# Nanobody substitutions at a helix and strand site on a Methyloglobulus toxin

The site on this toxin from Methyloglobulus sp. posed a mixed chemical problem. A helix rich in glutamates ran beside a loop and a short strand bearing leucine and isoleucine, so a binder had to cover nonpolar surface while accommodating charges that are costly to remove from water. All structures and binding outcomes described here were computed predictions, and none came from an assay.

Target sequence, possibly a single domain of the toxin: MQGCKLSKEAQHDLTAIKDYTRINWGNKQAQRYVSEIKECLETLVINPELGKSRDEVCEGLRSIGIGQHVIFYRMGKTDIEVARVLHGRMDVVDRFSHE

Starting nanobody, 121 residues: QVQLVESGGGLVQAGGSLRLSCAASGFTGVVWRMEWYRQAPGKEREGVASVYNAGHGTRYADSVKGRFTISRDNAKNTVYLQMNSLKPEDTAVYYCNVAILTSDRGAEDYWGQGTQVTVSA

A model of the two together, with the target as the first chain:
């Protein structure tokens, strides 16, 4: 995905989302949902300032919601750097406390 | 406030063509996905075609592949559905669905009011 770097944690998050969705709603729905998240990321690369500032969590962090999840990212010089993709009910402070 | 204006429906003979359009306005943000759905009387609403802003992703229901073409004009925030070789089975109310990405609400979907397409035998 050009202009978008996924952290190892974000890659794991997407895999977990795909596995969870596949178990609960089947493989076709899992592929569709992950594809939707990836398309949202490509749109965000073009419009990186759309995400809301989350400096209260980590300096430079931004977030934007899709479906049941929130994409957390930072703006790089020519790309976005996706830190996490977390379920909307997760405690973000705990997930970023050791960064 | 987000407004969707659908047009292009009507009555057409089997084998004919129609072009639907749906224009989105009244928002700040980016339209990242545009879709067409349809609902025939007594049936569940089904997806017809979809197109994304950033990717190549056009998708079609099997029943319309080769006959329908979805396209979008990003400058006008408008999606089109070119429907060729229409069959009576294509008779339905057609709805546009627009997914908009905004800072305050993230990705949300909006639905048009629908436009009737009737294909006579």
């Amino acid at each position: 995905m050009q202009g978008c770097k996924l952290s190892k944690e974000a890659q794991h998050d997407l895999t977990a989302i795909k596995d969870y969705t596949r178990i609960n709603w089947g493989n076709k729905q899992a592929q569709r949902y992950v594809s939707e998240i990836k398309e949202c990321l490509e749109t965000l690369v073009i419009n990186p300032e759309l995400g809301k500032s989350r400096d209260e969590v980590c300096e430079g962090l931004r977030s934007i919601g899709i479906g049941q999840h929130v994409i957390f990212y930072r703006m790089g010089k020519t790309d976005i750097e996706v830190a996490r993709v977390l379920h909307g009910r997760m405690d973000v402070v705990d997930r970023f406390s050791h960064e | 406030q987000v407004q969707l204006v659908e047009s292009g429906g009507g009555l057409v003979q089997a084998g004919g063509s129609l072009r639907l359009s749906c224009a989105a306005s009244g928002f700040t943000g980016v339209v990242w996905r545009m879709e067409w759905y349809r609902q025939a009387p007594g049936k569940e609403r089904e997806g017809v075609a979809s197109v994304y802003n950033a990717g190549h992703g056009t998708r079609y229901a099997d029943s319309v592949k080769g006959r329908f073409t979805i396209s979008r004009d990003n400058a006008k925030n408008t999606v089109y559905l070119q429907m060729n070789s229409l069959k009576p089975e294509d008779t339905a109310v057609y709805y546009c669905n627009v997914a908009i990405l905004t800072s305050d609400r993230g990705a949300e979907d909006y639905w048009g009011q629908g436009t009737q397409v009737t294909v006579s035998a």

Residues were numbered sequentially along each chain, without an antibody numbering scheme. In the starting model, the binder's CDR1 and CDR2 loops lay mainly along the target helix, while CDR3 reached the adjoining loop and strand. Each mutant was made from the best design so far and compared with it.

## 1. N53D and G55P

Both substitutions fell in CDR2, where N53 grazed target T43 and G55 had no lasting contact. Predicted binding was weaker, and the starting design stayed.

The mutant could not be placed reliably. Aspartate may have been repelled by the acidic helix, or proline may have distorted the loop.

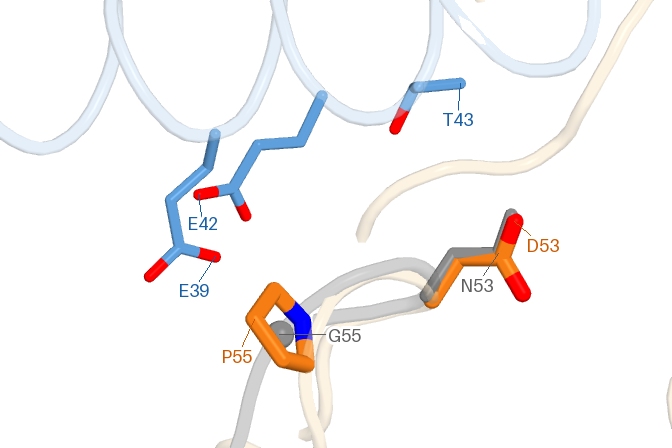
N53D and G55P near target E39, E42 and T43, with old side chains in gray, new ones in orange and target residues in blue. Only one of the repeated predictions is pictured each time, with dashes for its possible hydrogen bonds; the description keeps to bonds found in a majority of the models.

## 2. L101N

Binder L101, in CDR3, nestled against target C40, T43, L50 and I64. With asparagine there, predicted affinity decreased sharply, so leucine was kept.

No dependable pose emerged. Asparagine is close to leucine in size, which suggested that its polar amide was a poor match for this largely nonpolar patch.

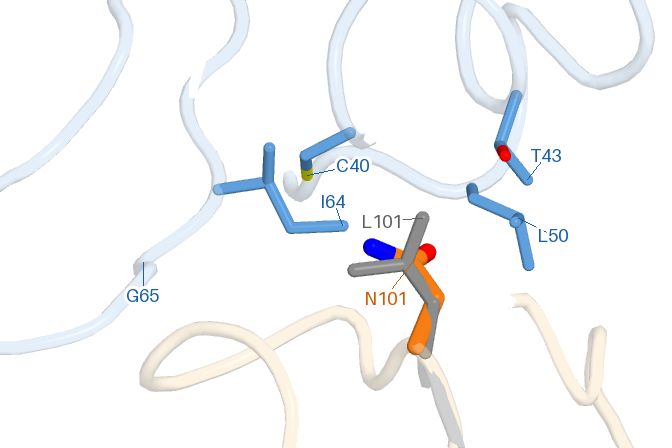
L101N overlaid on the earlier pose, with target C40, T43, L50 and I64.

## 3. S50V and T102Y

Binder S50, in CDR2, had no regular target partner, while T102, in CDR3, brushed target L50 and I64. The mutant was more likely to bind, by the model, and became the best design so far.

V50 stayed out of the interface, and Y102 only skimmed target I64. Binder V30 lost its packing with target T43, and binder A107 lost its backbone hydrogen bond to G65 and its packing with I66. These contacts did not explain the gain, and neither substitution could be credited alone.

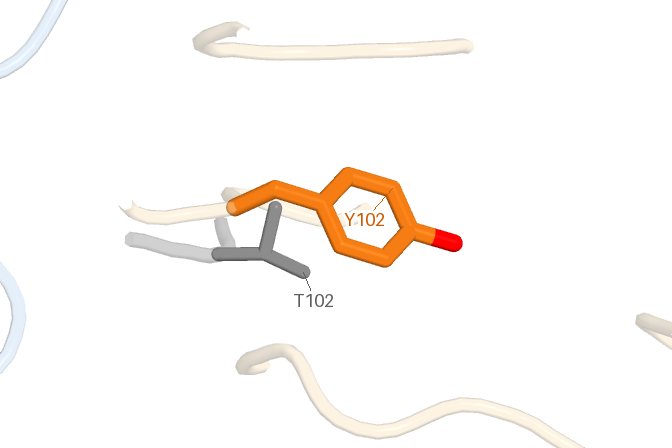
T102Y, with no target residue near enough to draw.

## 4. L101W

Tryptophan replaced the binder leucine seated against target C40, T43, L50 and I64. Predicted binding was far weaker, and the substitution was dropped.

The model found no convincing placement. Nonpolar character alone seemed insufficient, probably because the broad, rigid indole did not fit where leucine had.

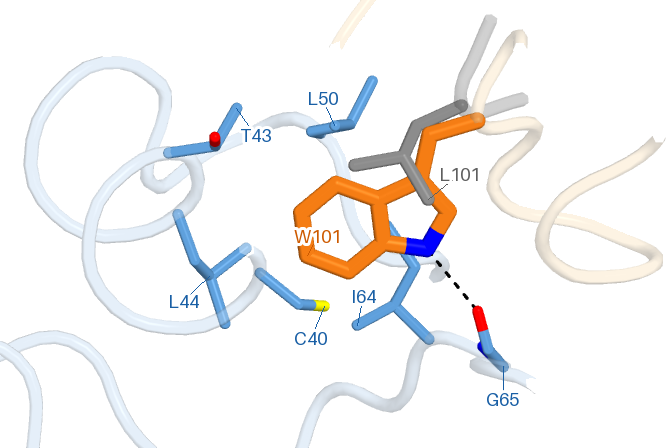
L101W among target C40, T43, L44, L50 and I64.

## 5. S103Y and A107L

In CDR3, S103 lightly touched target L50, G51, K52 and S63, and A107 grazed G65 and I66. Enlarging both made the binder much less likely to bind, by the model, and neither change was kept.

The resulting pose was uncertain. Crowding against the target loop or strand was plausible, but either substitution could have caused it.

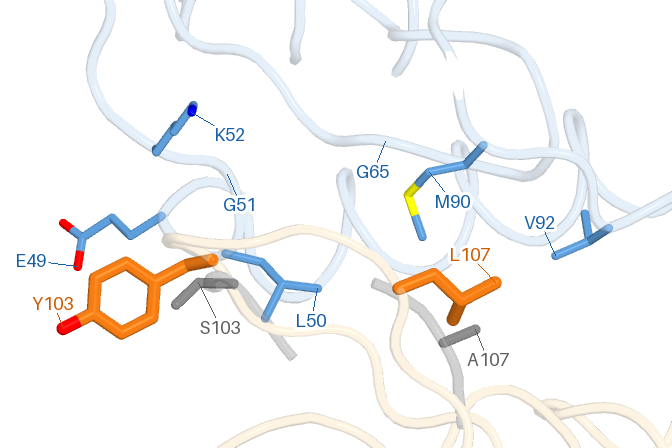
S103Y and A107L with target residues including L50, G51, K52 and G65.

## 6. N53I

In the best design so far, binder N53 rested against target T43. Isoleucine increased predicted affinity and was carried forward.

I53 itself held no steady contact. However, binder A54 gained packing with target E42 and binder S103 formed a hydrogen bond to the backbone of target L50, while binder W32 lost its packing with C40. The benefit was probably indirect, perhaps because the branched side chain altered how CDR2 sat.

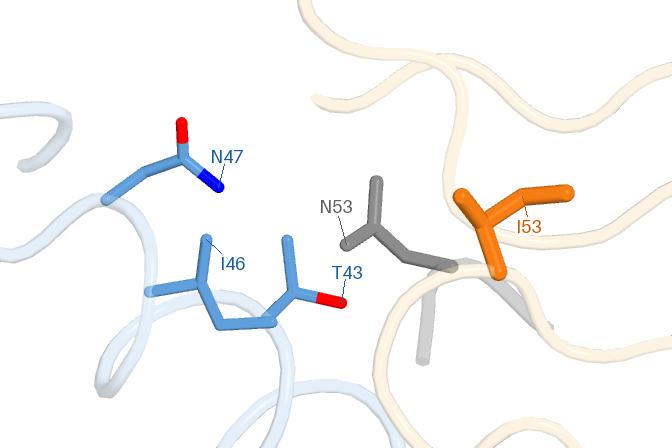
N53I beside target T43, I46 and N47.

## 7. V30A and S103G

Binder V30, in CDR1, lay against target N47 and L50, and binder S103 was hydrogen bonded to the L50 backbone. Trimming both weakened predicted binding, so the pair was discarded.

A30 and G103 made only glancing contacts. Reduced packing, the missing serine hydroxyl or a more flexible CDR3 could each have contributed.

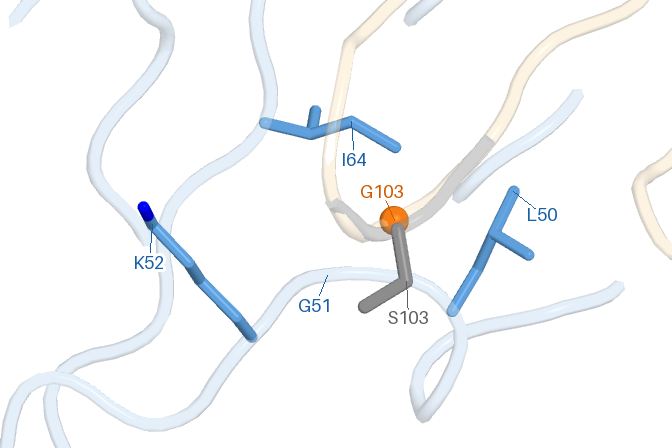
S103G beside target L50, G51, K52 and I64.

## 8. V51I

Binder V51, in CDR2, made no sustained contact with the target. Predicted affinity was essentially unchanged with isoleucine, and valine stayed.

I51 found no partner either, consistent with a conservative change outside the contact surface.

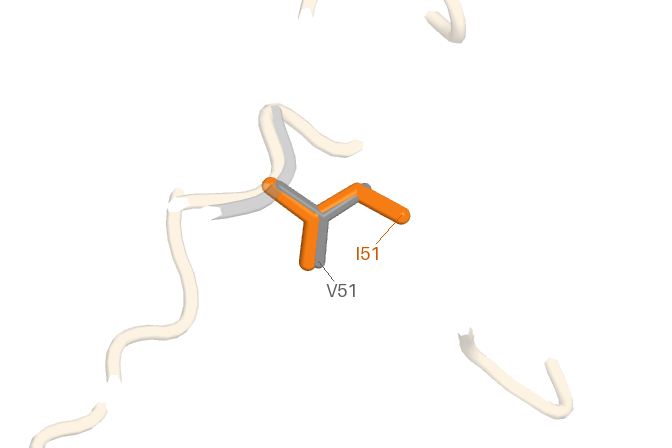
V51I, with no target residue within drawing distance.

## 9. G55S and L101G

Binder G55 skimmed target E39 and E42, while L101 sat against C40, T43, L50 and I64. The double mutant showed a large decrease in predicted affinity and was set aside.

It had no trustworthy pose. Removing the leucine side chain probably left the nonpolar patch uncovered, although a cost from G55S could not be excluded.

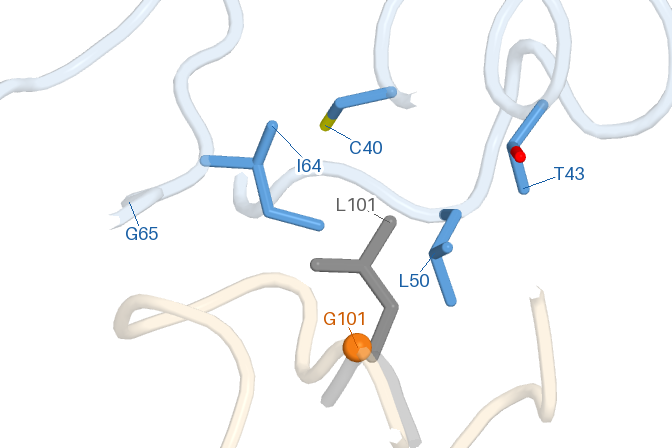
L101G overlaid on the earlier pose, with target C40, T43, L50 and I64.

## 10. L101H and Y102N

These substitutions replaced the binder leucine on the nonpolar patch and the neighboring tyrosine that brushed target I64. By the model, binding became far less likely, and both earlier residues were retained.

H101 still met target C40, L50 and I64 but no longer packed with T43. N102 grazed target L50, and binder S103 lost its hydrogen bond. A flat, polar imidazole may have fitted poorly and displaced the loop, though Y102N may have shared the responsibility.

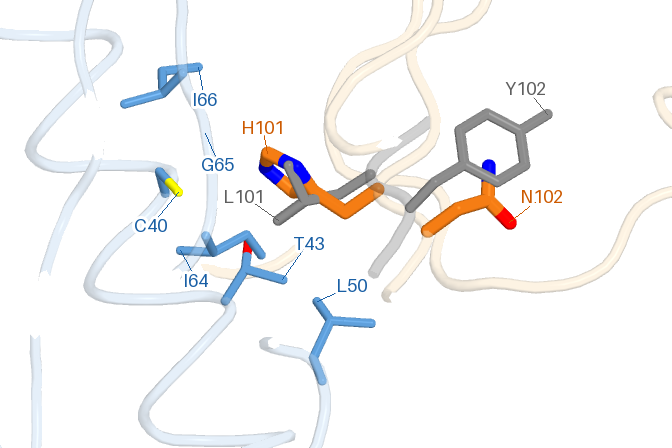
L101H and Y102N with target C40, T43, L50, I64 and I66.

## 11. L101T and S103E

Binder L101 covered the nonpolar patch, and S103 bonded to the backbone of target L50. With threonine and glutamate in their places, predicted binding was much weaker, and the mutant went no further.

Its placement was unresolved. Threonine may have been too short and polar for the patch, and glutamate could not donate a hydrogen bond as serine can.

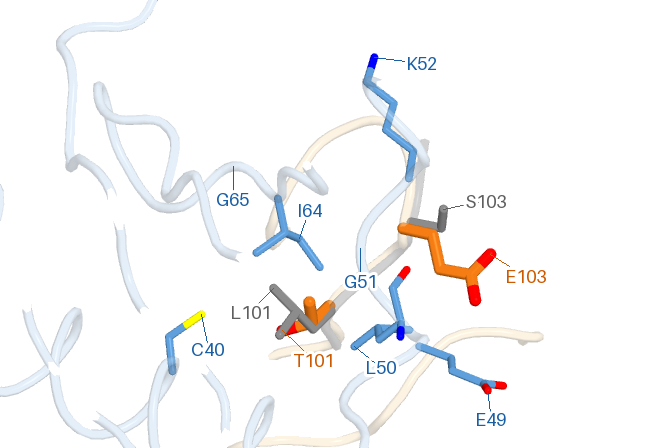
L101T and S103E overlaid on the earlier pose, with target C40, E49, L50, K52 and I64.

## 12. Y52W and L101G

Binder Y52, in CDR2, lay against target E36 and E39 and hydrogen bonded to E36, while L101 occupied the nonpolar patch. Predicted affinity fell steeply, leaving the best design so far in place.

The pose shifted, with W52 only brushing target E36 and E39, and G101 grazing I64 and G65. Binder W32 traded packing with target E36 and E39 for C40 and I64, and binder V30 traded N47 for I64. CDR1 appeared to slide toward the surface that leucine had vacated, and losing the tyrosine hydroxyl may have eased that movement.

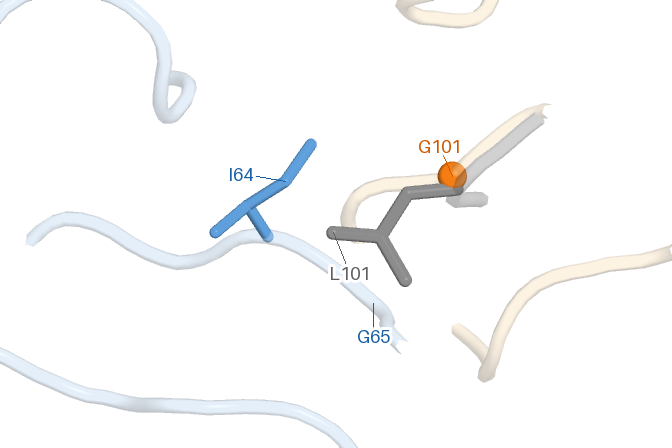
L101G near target I64 and G65, with the old binder overlaid on the new pose.

## 13. A54L and L101M

Binder A54 fitted against target E42, T43 and I46, and L101 against C40, T43, L50 and I64. The model rated this mutant much less likely to bind, and it was not kept.

No reliable pose was available to show why. Leucine at 54 may have crowded the helix, or the flexible methionine may have lacked the shape needed at 101.

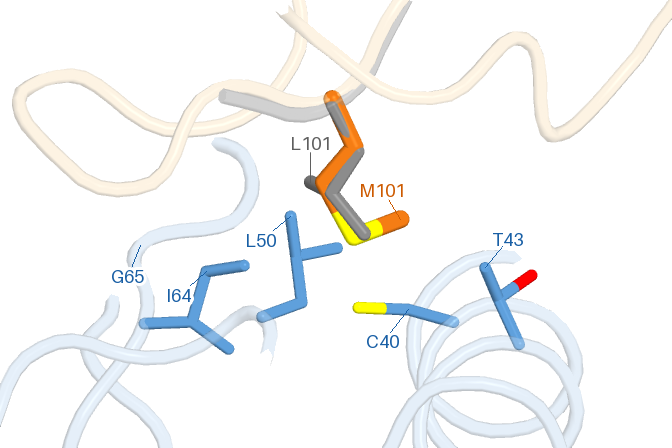
L101M among target C40, T43, L50 and I64.

## 14. Y52R and S103T

Binder Y52 hydrogen bonded to target E36 and leaned on E36 and E39, while S103 bonded to the target L50 backbone. Predicted binding weakened greatly, and both substitutions were dropped.

The mutant had no well-defined pose. Arginine complemented the glutamates in charge but may have missed the packing of the tyrosine ring. Alternatively, threonine's extra methyl group may have crowded the target loop.

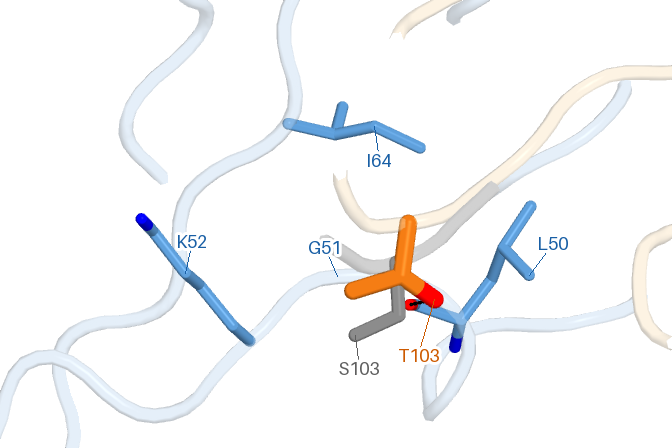
S103T beside target L50, G51, K52 and I64.

## 15. I100V and A107N

In CDR3, I100 had no persistent target contact, and A107 again showed a backbone hydrogen bond with target G65. Predicted binding was stronger, making this mutant the best design so far.

V100 remained out of contact, while N107 packed against target I66. Binder R33 also came near target R32, a potentially repulsive pairing. Better packing along the strand or a subtle change in loop shape may have outweighed that cost, but the two substitutions were not tested separately.

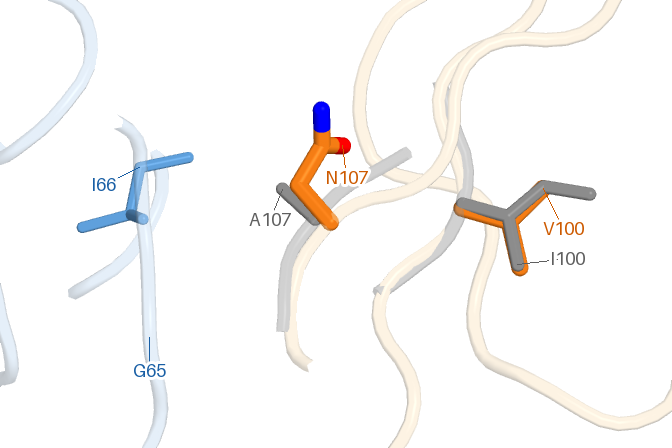
A107N and I100V with target G65 and I66.

## 16. L101M and S103I

Binder L101 still contacted target C40, T43, L50 and I64, and S103 still bonded to the L50 backbone. Replacing them brought a large drop in predicted affinity, and neither substitution was adopted.

M101 kept leucine's partners, whereas I103 packed against target L50 without the hydrogen bond. Binder D62 gained a salt bridge with target K28, N107 exchanged its I66 packing for a hydrogen bond to the G65 backbone, and binder W32 lost packing with E36. The missing hydroxyl or a poorer methionine fit may have mattered more than the added contacts.

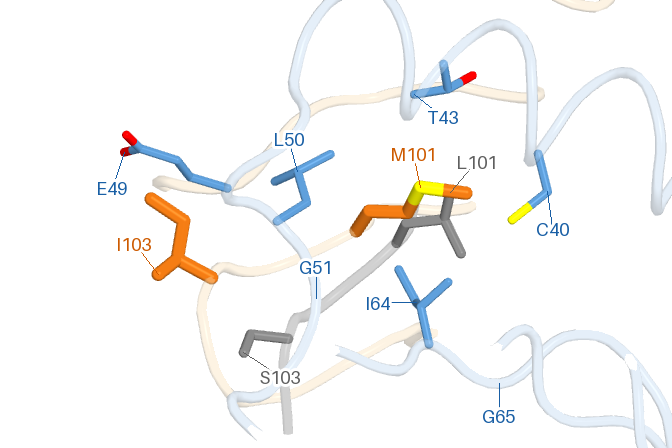
L101M and S103I with target C40, T43, L50, G51 and I64.

## The best design and what this target favored

Mutant 15 was the best overall, with far stronger predicted binding than the starting nanobody. It carried S50V, N53I, I100V, T102Y and A107N, and its interface was modelled with confidence.

Final sequence: QVQLVESGGGLVQAGGSLRLSCAASGFTGVVWRMEWYRQAPGKEREGVAVVYIAGHGTRYADSVKGRFTISRDNAKNTVYLQMNSLKPEDTAVYYCNVAVLYSDRGNEDYWGQGTQVTVSA

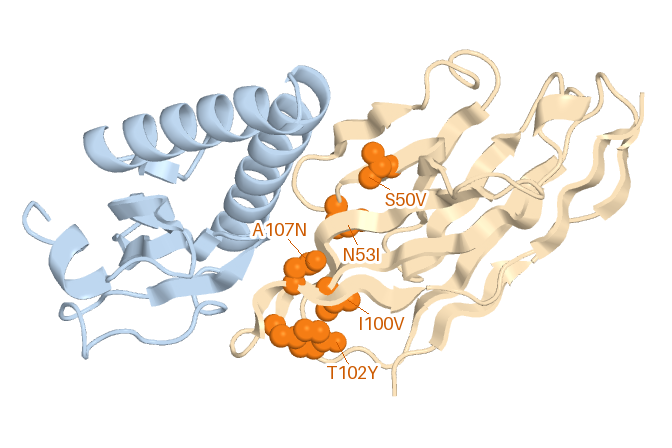
The whole final complex, with the target in pale blue, the binder in pale orange and side chains differing from the start as orange spheres.

The predictions most clearly favored leucine at binder position 101, a medium-sized, branched, nonpolar side chain against target C40, T43, L50 and I64. Asparagine and tryptophan each greatly weakened predicted binding alone, as did every pair that included glycine, histidine, threonine or methionine there. At 103, the predictions favored serine, whose small side chain bonded to the target L50 backbone, although every replacement came with a second substitution.

Along the helix, the favored design combined aromatic packing with polar partners. Binder W32 covered target E36, E39, T43 and I66, Y52 lay on E36 and E39 and hydrogen bonded to E36, and the small A54 met E42. Binder R33 and E35 formed salt bridges with target E36 and R32, respectively, and binder R59 hydrogen bonded to target S35. At the edges, binder V30 rested on target N47 and L50, and N107 on I66. None of these binder positions was varied alone, so their individual importance remained uncertain.

Overall, the predictions favored keeping these contacts and adjusting the residues around them, with isoleucine at 53 the only gain traced to a single substitution. They argued against polar or bulky residues at 101 and, more tentatively, against shrinking that side chain, replacing Y52 or S103, enlarging A54, or combining aspartate at 53 with proline at 55 beside the acidic helix.